# Reading a minibinder's interface with an antitoxin

The surface that this binder covers on its target, an antitoxin, combines part of the helix at the start of the chain with helices and loops near the far end. It offers hydrophobic side chains, charged groups and exposed backbone. The binder is a 66-residue miniprotein with three helices.

Target sequence: MTVTAMRQAKQGKDDHSPVVAAFWDFSAGREKLSEAERLQQIRDGFAADLVQAVKATFTLPERSLETLLNASISTLERRRRERKVLDPVASERLDRIAMVCQLAEDVFESRQAAAEWMSRANRSLGDQAPIMLCETEIGAKQVRRVLNALDWGGAA

Starting binder sequence: LREIVNFAVAFMRNDDIDEDDAFEALRELLREAEGLPPKQREKAIFILFHLFSNHLYRKRKAAKSQ

The predicted pose of the binder on its target:
């Protein structure tokens, strides 16, 4: 089976979920912010609706989502229903994820490819999915290092 | 570059693809990358090898776990 035949078989399938688009719109909006603006937004808290956007974009199991955002699913769902914001820990982690995802999108030049790469275990990152490393700033730094290395391969 | 990367990611998502088919897909994608401007071509080559290496690693690790 050739690459051309495989392309034709898969060509009609795109996931155009509005929830996934919401994540990337959130992520893109952050590129324009100063550090002071980012800090203020983290302190104010992001809308709990973004939890479902993250879950859908990266196909995260509920347990992974709880670890990443440091909250139970029931807590996250209650805040969404009450139209409340996430606490500062979850908000800081979402900001970090969004910033790393902007870099991933720049490197792969595709939101679909960036999300897939962020979601799958990676040999260069100790067999962890890059998105799960974004739980900590040190883990996110490791993810950025790999992404920059891929991008620098094109910068001569 | 976007089209080459998108296909590579979608193609290698399937862990059932045997190593020979993965090598054939990589070879064809590298050939398509030759049509890119030099900067994009070099970037595509690094990305393709990165994705391919991770695909083989995951397949081999999954095989050992069984």
């Amino acid at each position: 089976m050739t690459v051309t035949a495989m392309r034709q078989a898969k060509q009609g399938k795109d996931d155009h979920s509005p929830v996934v688009a919401a994540f990337w719109d959130f992520s893109a909006g952050r590129e324009k912010l100063s550090e002071a603006e980012r800090l203020q937004q983290i302190r104010d808290g992001f809308a709990a609706d973004l939890v479902q956007a993250v879950k859908a974009t990266f196909t995260l199991p509920e347990r992974s989502l709880e670890t990443l955002l440091n909250a139970s699913i029931s807590t996250l769902e209650r805040r969404r229903r009450e139209r409340k914001v996430l606490d500062p820990v979850a908000s800081e982690r979402l900001d970090r994820i969004a910033m790393v995802c902007q870099l991933a999108e720049d490197v792969f030049e595709s939101r679909q490819a960036a999300a897939e790469w962020m979601s799958r275990a990676n040999r260069s990152l100790g067999d962890q999915a890059p998105i799960m490393l974004c739980e900590t700033e040190i883990g996110a730094k490791q993810v950025r290092r790999v992404l920059n290395a891929l991008d620098w391969g094109g910068a001569a | 570059l976007r089209e080459i990367v998108n296909f590579a990611v979608a193609f290698m998502r399937n862990d059932d693809i045997d190593e020979d088919d993965a090598f054939e897909a990589l070879r064809e994608l590298l050939r398509e990358a030759e049509g890119l401007p030099p900067k994009q071509r070099e970037k595509a080559i690094f990305i393709l090898f990165h994705l391919f290496s991770n695909h083989l690693y995951r397949k081999r690790k999954a095989a050992k776990s069984q």

Every structure and binding verdict here comes from computation, not experiment. Each design adds mutations to the template, meaning the best design so far, and is compared with it. Mutations always refer to the binder.

## Around the target's first helix and Phe108

Is there any binding benefit from K39N?

Neither benefit nor harm is predicted, so the starting design remains the template. Lys39, in binder helix 3, only grazes target Gly154, and asparagine does the same. Elsewhere, binder Leu29 settles against target Val3, while binder Arg13 loses a backbone hydrogen bond to target Arg120. The charge at position 39 seems to matter little.

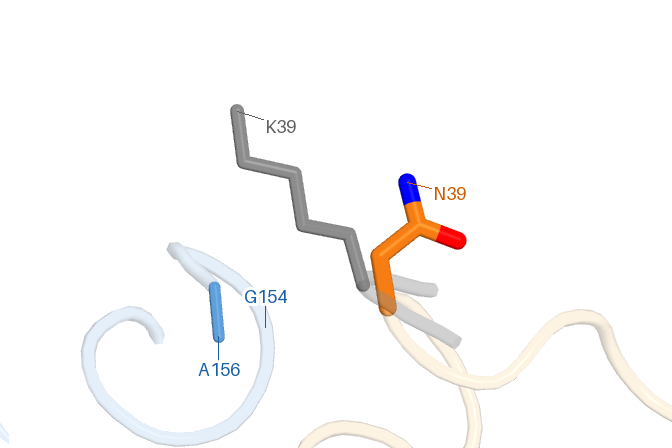
K39N beside target Gly154 and Ala156, with the old side chain in gray, the new one in orange and target residues in blue. Each close-up shows one of several predicted models, with close polar atoms joined by dashes; the description keeps to bonds found in a majority of the models.

Is E32L+E42N an upgrade over the template?

No, it is a predicted sideways move, and the template stays. Leucine removes the salt bridge between Glu32, in binder helix 2, and target Arg7. Position 42, in helix 3, trades a faint contact with target Ala156 for one with Gly153. The salt bridge appears dispensable, at least in this pairing.

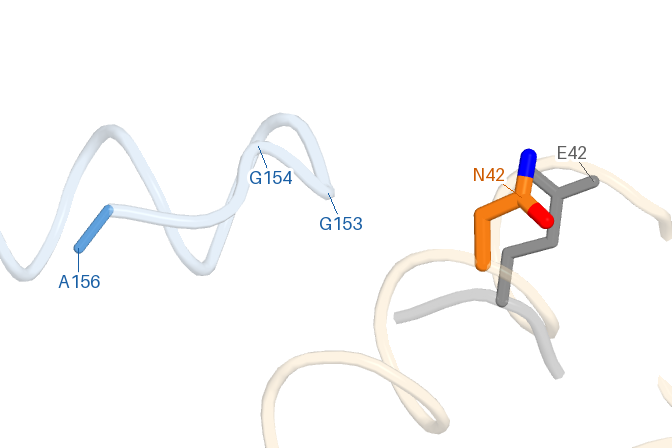
E42N near target Gly153, Gly154 and Ala156.

True or false: the V5E+L29D design and the template are predicted to bind about equally?

False. The design is predicted to bind far worse and has no reliable placement on the target. In the template, Val5 of helix 1 rests against target Phe108, and Leu29 of helix 2 brushes target Val3 and Arg7. Replacing these hydrophobic side chains with acids may bury charge or disturb the binder's fold, but neither mutation can be singled out.

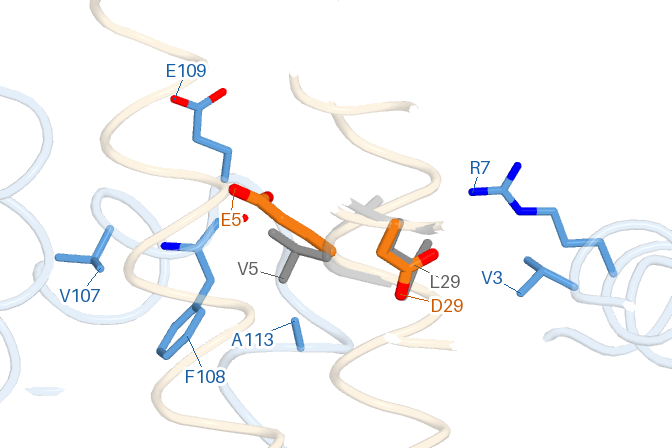
V5E+L29D overlaid on the template's pose, with target Val3, Arg7 and Phe108.

What happens to binding with R2Y+I47Y?

Predicted binding gets much weaker. The template's Arg2, in helix 1, lightly touches target Glu109 and Ser110, while its Ile47, in helix 3, sits against target Phe108. A bulky tyrosine might not fit where the isoleucine does, but the design yields no dependable complex in which to check this.

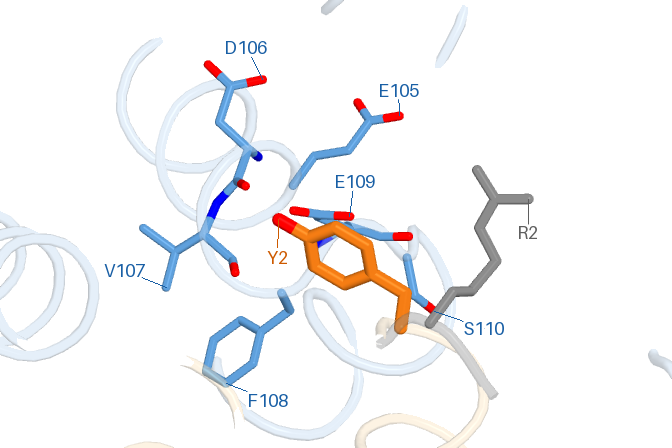
R2Y overlaid on the template's pose, near target Phe108, Glu109 and Ser110.

Does V9T+E42P bring any binding benefit?

Yes, a predicted benefit, and this design becomes the template. In binder helix 1, Thr9 keeps valine's contacts with target Ala113 and Glu116, offering a similar shape with a hydroxyl that may suit this partly polar spot. Binder Pro42 skims target Gly153, where glutamate skims Ala156. These similar contacts do not explain the gain or show which mutation supplies it.

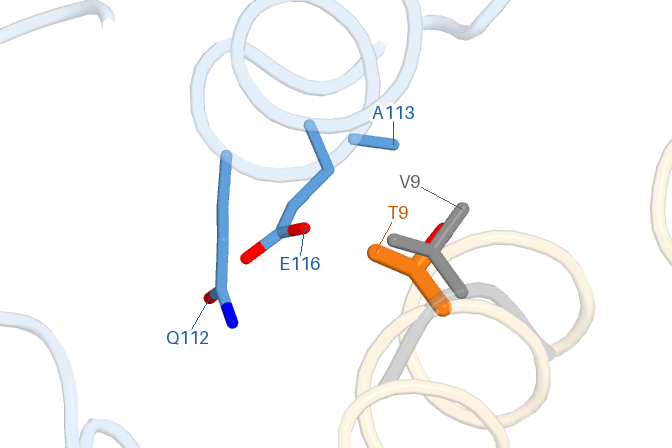
V9T with target Gln112, Ala113 and Glu116.

## Along the target from Ser110 to Asp127

Is N6S+M12K an upgrade for binding?

No, it is a large predicted downgrade, with no convincing bound arrangement. In the template's helix 1, Asn6 hydrogen-bonds to target Ser110 and Met12 just reaches target Arg120. Serine may be too short to keep that bond, and lysine may be repelled by the arginine, though the effects cannot be separated.

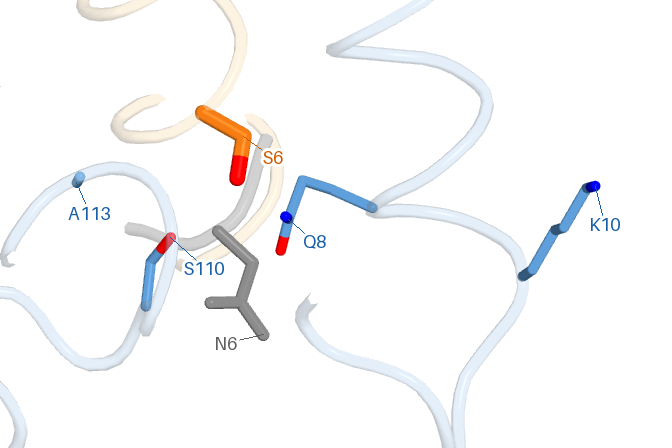
N6S with target Ser110 and Ala113.

Is it true that the R13N+I47V design and the template are expected to bind about equally?

No, the design is predicted to bind worse. Arg13, in binder helix 1, lies against target Glu116 and forms a salt bridge with it, whereas Asn13 makes a backbone hydrogen bond to target Arg120. Binder Val47 retains isoleucine's contacts with target Phe108 and Leu150. The cost could come from losing the Glu116 interaction, from valine filling less space, or from both.

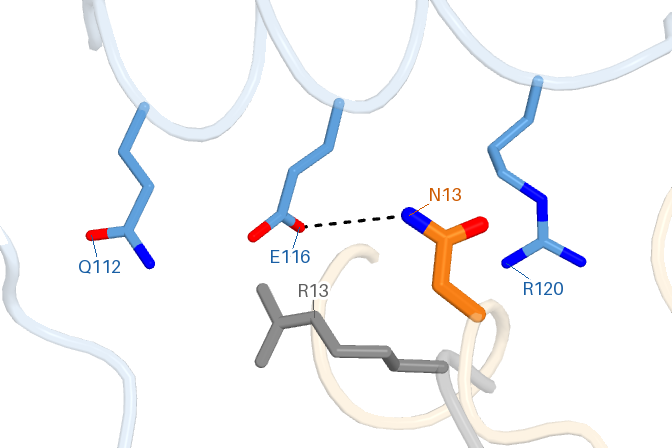
R13N with target Gln112, Glu116 and Arg120.

What happens to binding if we go with L29W+H50M?

Modelled binding gets weaker. His50, in binder helix 3, hydrogen-bonds to target Trp117 and Asn122 and leans on Leu150. Methionine loses those bonds and lies against target Ala113, Glu116, Trp117 and Arg120. Binder Trp29 has less contact with target Val3 than leucine does.

The whole binder also shifts, gaining some contacts but separating its Leu1, Val5 and Asn6 from target Glu109, Phe108 and Ser110. Histidine's directional bonds may help set the pose, although the tryptophan could share the blame.

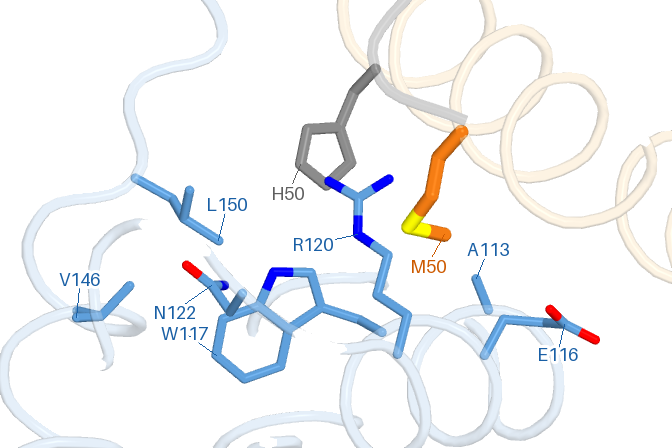
H50M among target Glu116, Trp117, Asn122 and Leu150.

Is there any binding benefit from R58Y?

Yes, a benefit is predicted, and R58Y joins the template. Arg58, in binder helix 3, contacts target Ala121 but holds its positive charge close to target Arg120. Tyrosine lies along target Ala121, Asn122, Arg123 and Asp127, hydrogen-bonding to the Arg123 backbone and to Asp127.

Relief of repulsion and a ring that fits this loop probably explain the gain, which comes despite the loss of binder Asp15's salt bridge to target Arg120.

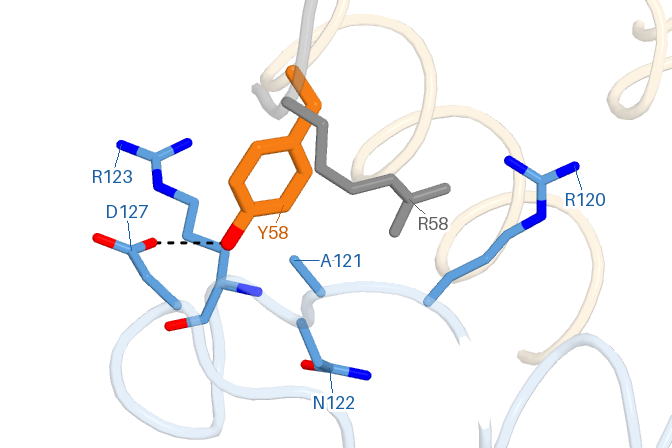
R58Y with target Arg120, Ala121, Asn122, Arg123 and Asp127.

Is R13P+E28L+F46Y an upgrade over the template?

No, it is a predicted downgrade. Binder Pro13 touches target Arg120 and gives up arginine's salt bridge to Glu116. Leu28, in helix 2, loses glutamate's contact with target Val3. Tyr46, in helix 3, keeps phenylalanine's contacts with target Ala149 and Leu150 but not Gly153 and Gly154.

Binder Phe7, Phe11 and Glu32 also lose contacts with the target's first helix. Proline may distort binder helix 1, but any of the mutations could contribute.

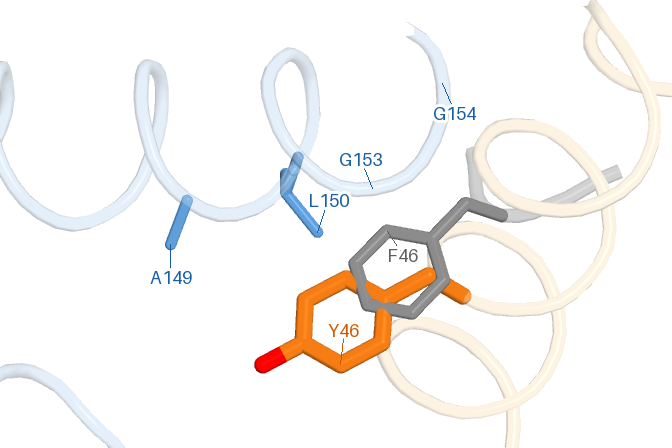
F46Y with target Ala149, Leu150, Gly153 and Gly154.

True or false: R13E+N54D+Y57M leaves predicted binding about the same?

False. Predicted binding is far worse, and no trustworthy pose emerges. The template's Arg13 pairs with target Glu116. In its helix 3, Asn54 hydrogen-bonds to the backbone of target Ala121 and Arg123, and Tyr57 rests on that same arginine. Glu13 would face a like charge, and Asp54 lacks asparagine's hydrogen-bond donor, so both are plausible causes, as is losing the tyrosine ring.

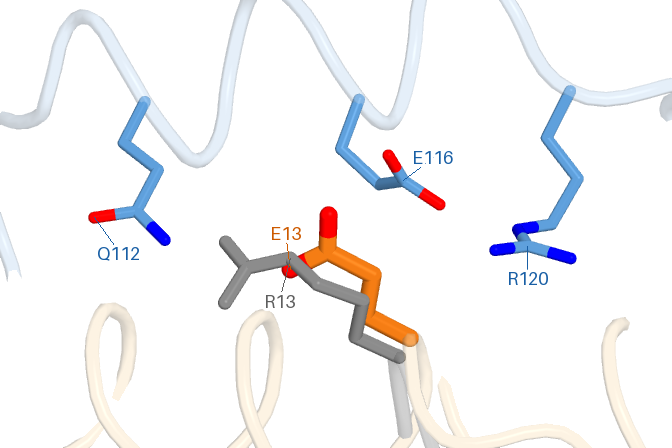
R13E with target Gln112, Glu116 and Arg120.

## Helix 3 and the target around Trp117 and Gly153

What does L51E do to binding?

It makes predicted binding much weaker. Leu51, in binder helix 3, has only glancing contact with target Phe108 and Trp117, as does glutamate. Elsewhere, contacts reshuffle modestly, with binder Asn54 losing its bond to the target Ala121 backbone. These changes hardly explain so large a drop. A likely cost is placing a charge in hydrophobic surroundings, at the interface or within the binder itself.

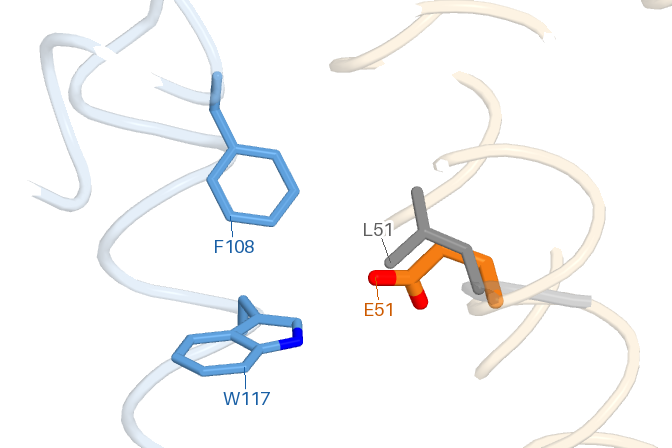
L51E beside target Phe108 and Trp117.

Does A10D+F46A+S53G offer any binding benefit?

Yes, a predicted one, and all three mutations enter the template. In binder helix 1, Ala10 merely brushes target Lys10, whereas Asp10 hydrogen-bonds to target Gln112. In helix 3, Ala46 keeps only target Gly153 from phenylalanine's contacts, and Gly53 grazes target Arg123 where serine has no lasting contact.

Binder Lys43 gains a bond to the backbone of target Asp106, while binder Ile47 loses touch with target Leu150. The added polar contacts may outweigh the lost packing, but the credit belongs to the set.

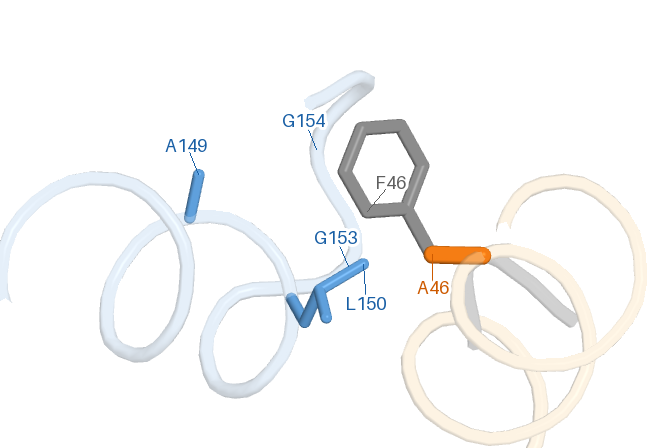
F46A with target Ala149, Leu150, Gly153 and Gly154.

Is L1R+E28Y+N54L an upgrade for binding?

No, it is a steep predicted downgrade that leaves the binder's position uncertain. In the template, Leu1 at the chain's tip touches target Glu109, and Glu28 contacts target Val3 and bonds to its backbone. Binder Asn54 bonds to the backbone of target Ala121 and Arg123, which a leucine side chain cannot do. That loss is a reasonable suspect, though it is not tested alone.

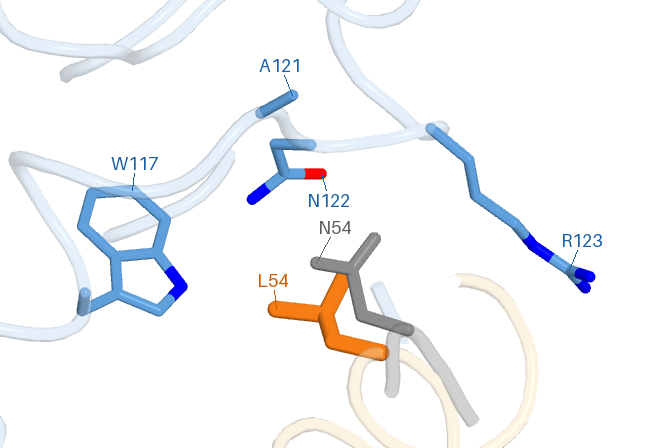
N54L with target Trp117, Ala121, Asn122 and Arg123.

Are the D10H+K43E+A46L design and the template expected to bind about equally?

No, the design is expected to bind far worse and finds no credible pose. Lys43, in the template's helix 3, forms salt bridges with target Glu109 and Asp151 and bonds to the backbone of Asp106 and Val107. Glutamate would probably be repelled by this acidic site. Binder His10 may also disrupt the bond to target Gln112, and binder Leu46 changes the fit against target Gly153.

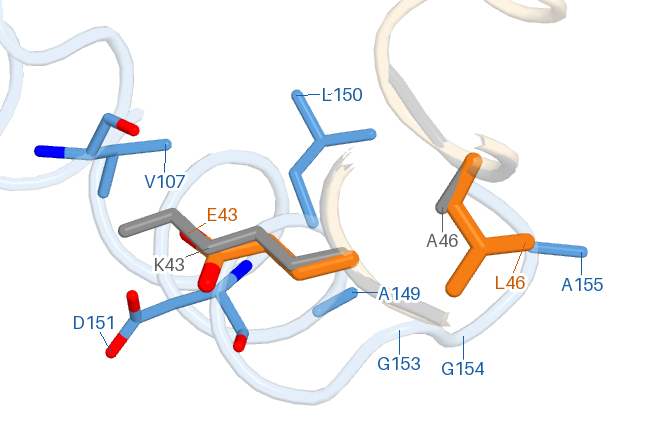
K43E+A46L overlaid on the template's pose, with target Val107, Leu150, Asp151 and Gly153.

## Helix 1 and the target around Met6 and Gln112

What happens to binding with N6Q+F11Y?

Predicted binding is roughly unchanged, and the template stays. Binder Gln6 keeps asparagine's hydrogen bond to target Ser110 and adds one to Gln112. Tyr11, also in helix 1, rests on target Met6 just as phenylalanine does. An extra hydrogen bond may bring little when its partners could otherwise bond to water.

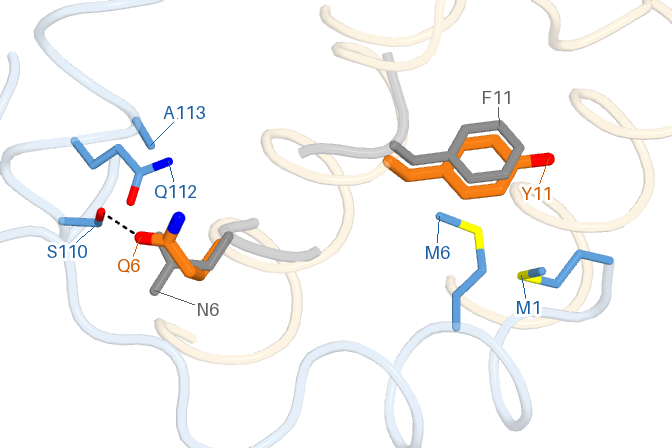
N6Q+F11Y with target Met6, Ser110 and Gln112.

Is there any binding benefit from F7A+I17K?

Yes, there is a predicted benefit, and both mutations are carried forward. Phe7, in binder helix 1, lies against target Val3, Met6 and Arg7, while alanine makes no persistent contact. Binder position 17, in a loop, has none with either side chain. Binder Asn54 gains contact with target Asn122, perhaps reflecting slightly different seating, but the contacts do not clearly explain the improvement.

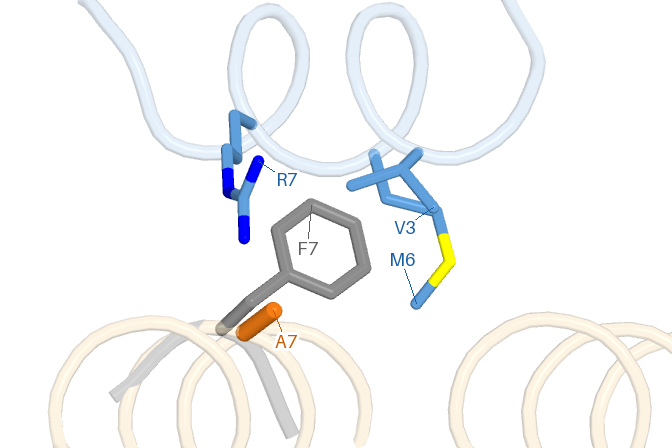
F7A with target Val3, Met6 and Arg7.

Is N6Q alone an upgrade over this template?

No, it is a computed sideways move and is not kept. Binder Gln6 again bonds to target Gln112 as well as Ser110, and binder Arg2 gains a bond to the backbone of target Glu109. As with N6Q+F11Y, either amide side chain seems to serve.

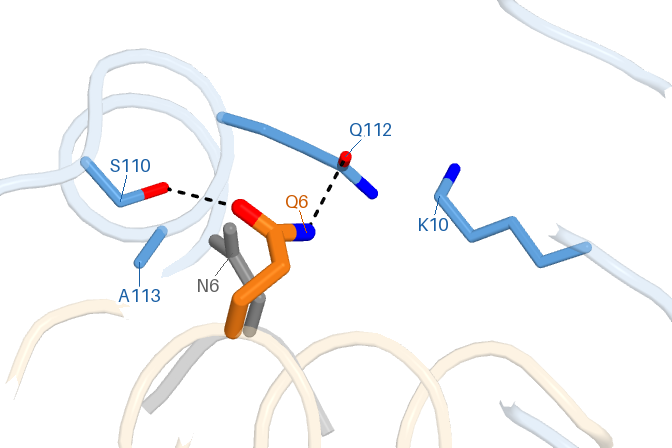
N6Q with target Ser110, Gln112 and Ala113.

True or false: the R13S design and the template are predicted to bind about equally?

True, their predicted binding is about equal, and the template stays. Binder Ser13 replaces arginine's packing and salt bridge with a hydrogen bond to the same target residue, Glu116. A positive charge therefore seems unnecessary here, which cautions against blaming the earlier losses involving position 13 on the missing salt bridge alone.

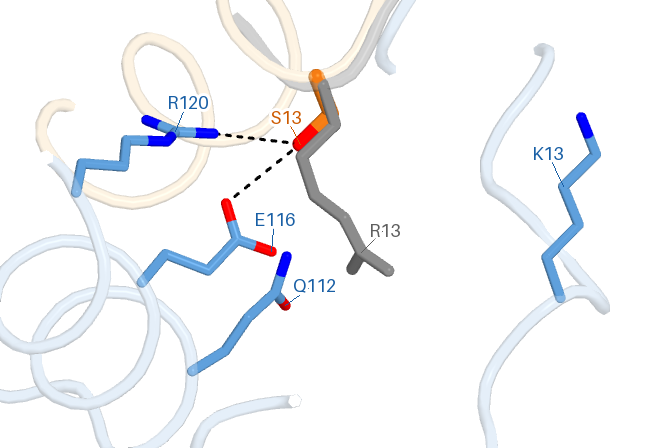
R13S with target Gln112, Glu116 and Arg120.

## The whole interface

The best design overall carries F7A+V9T+A10D+I17K+E42P+F46A+S53G+R58Y. It is predicted to bind far better than the starting design, and its interface is modelled with confidence.

Final binder sequence: LREIVNAATDFMRNDDKDEDDAFEALRELLREAEGLPPKQRPKAIAILFHLFGNHLYYKRKAAKSQ

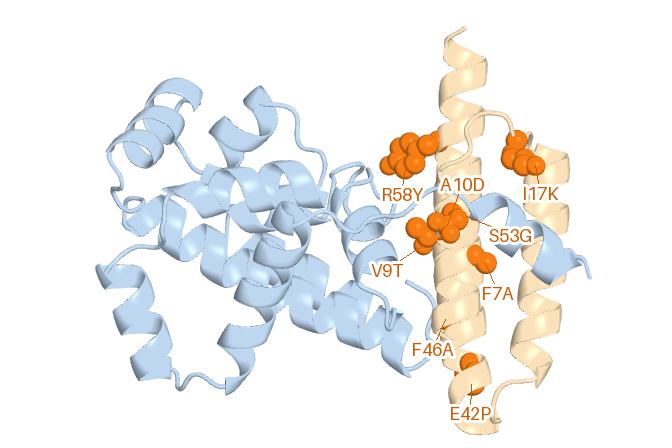
The final complex, with the target in pale blue, the binder in pale orange and side chains that differ from the start as orange spheres.

The predictions favor a binder whose helix 3 carries much of the interface. Its Lys43 supplies positive charge to target Glu109 and Asp151, and its hydrophobic Ile47 covers target Val107 and Phe108. Binder His50 bonds to target Trp117 and Asn122, while binder Asn54, Tyr57 and Tyr58 engage the target loop from Ala121 to Asp127. The clearest evidence, from single mutations, favors tyrosine over arginine at 58 and leucine over glutamate at 51.

On helix 1, the favored design places hydrophobic Val5 on target Phe108, an amide at 6 by target Ser110, and Thr9 against target Ala113 and Glu116. Its Asp10 forms a salt bridge with target Lys10 and a hydrogen bond with Gln112. Position 13 accepts arginine or serine, both of which reach target Glu116. Small side chains at binder positions 7, 46 and 53 are favored too, though only as parts of combined changes.

The predictions argue against an acid at binder position 51 and, less directly, against acids at 5, 29 and 43, a bulky ring at 47, proline or glutamate at 13, and replacing the hydrogen-bonding side chains at 50 and 54.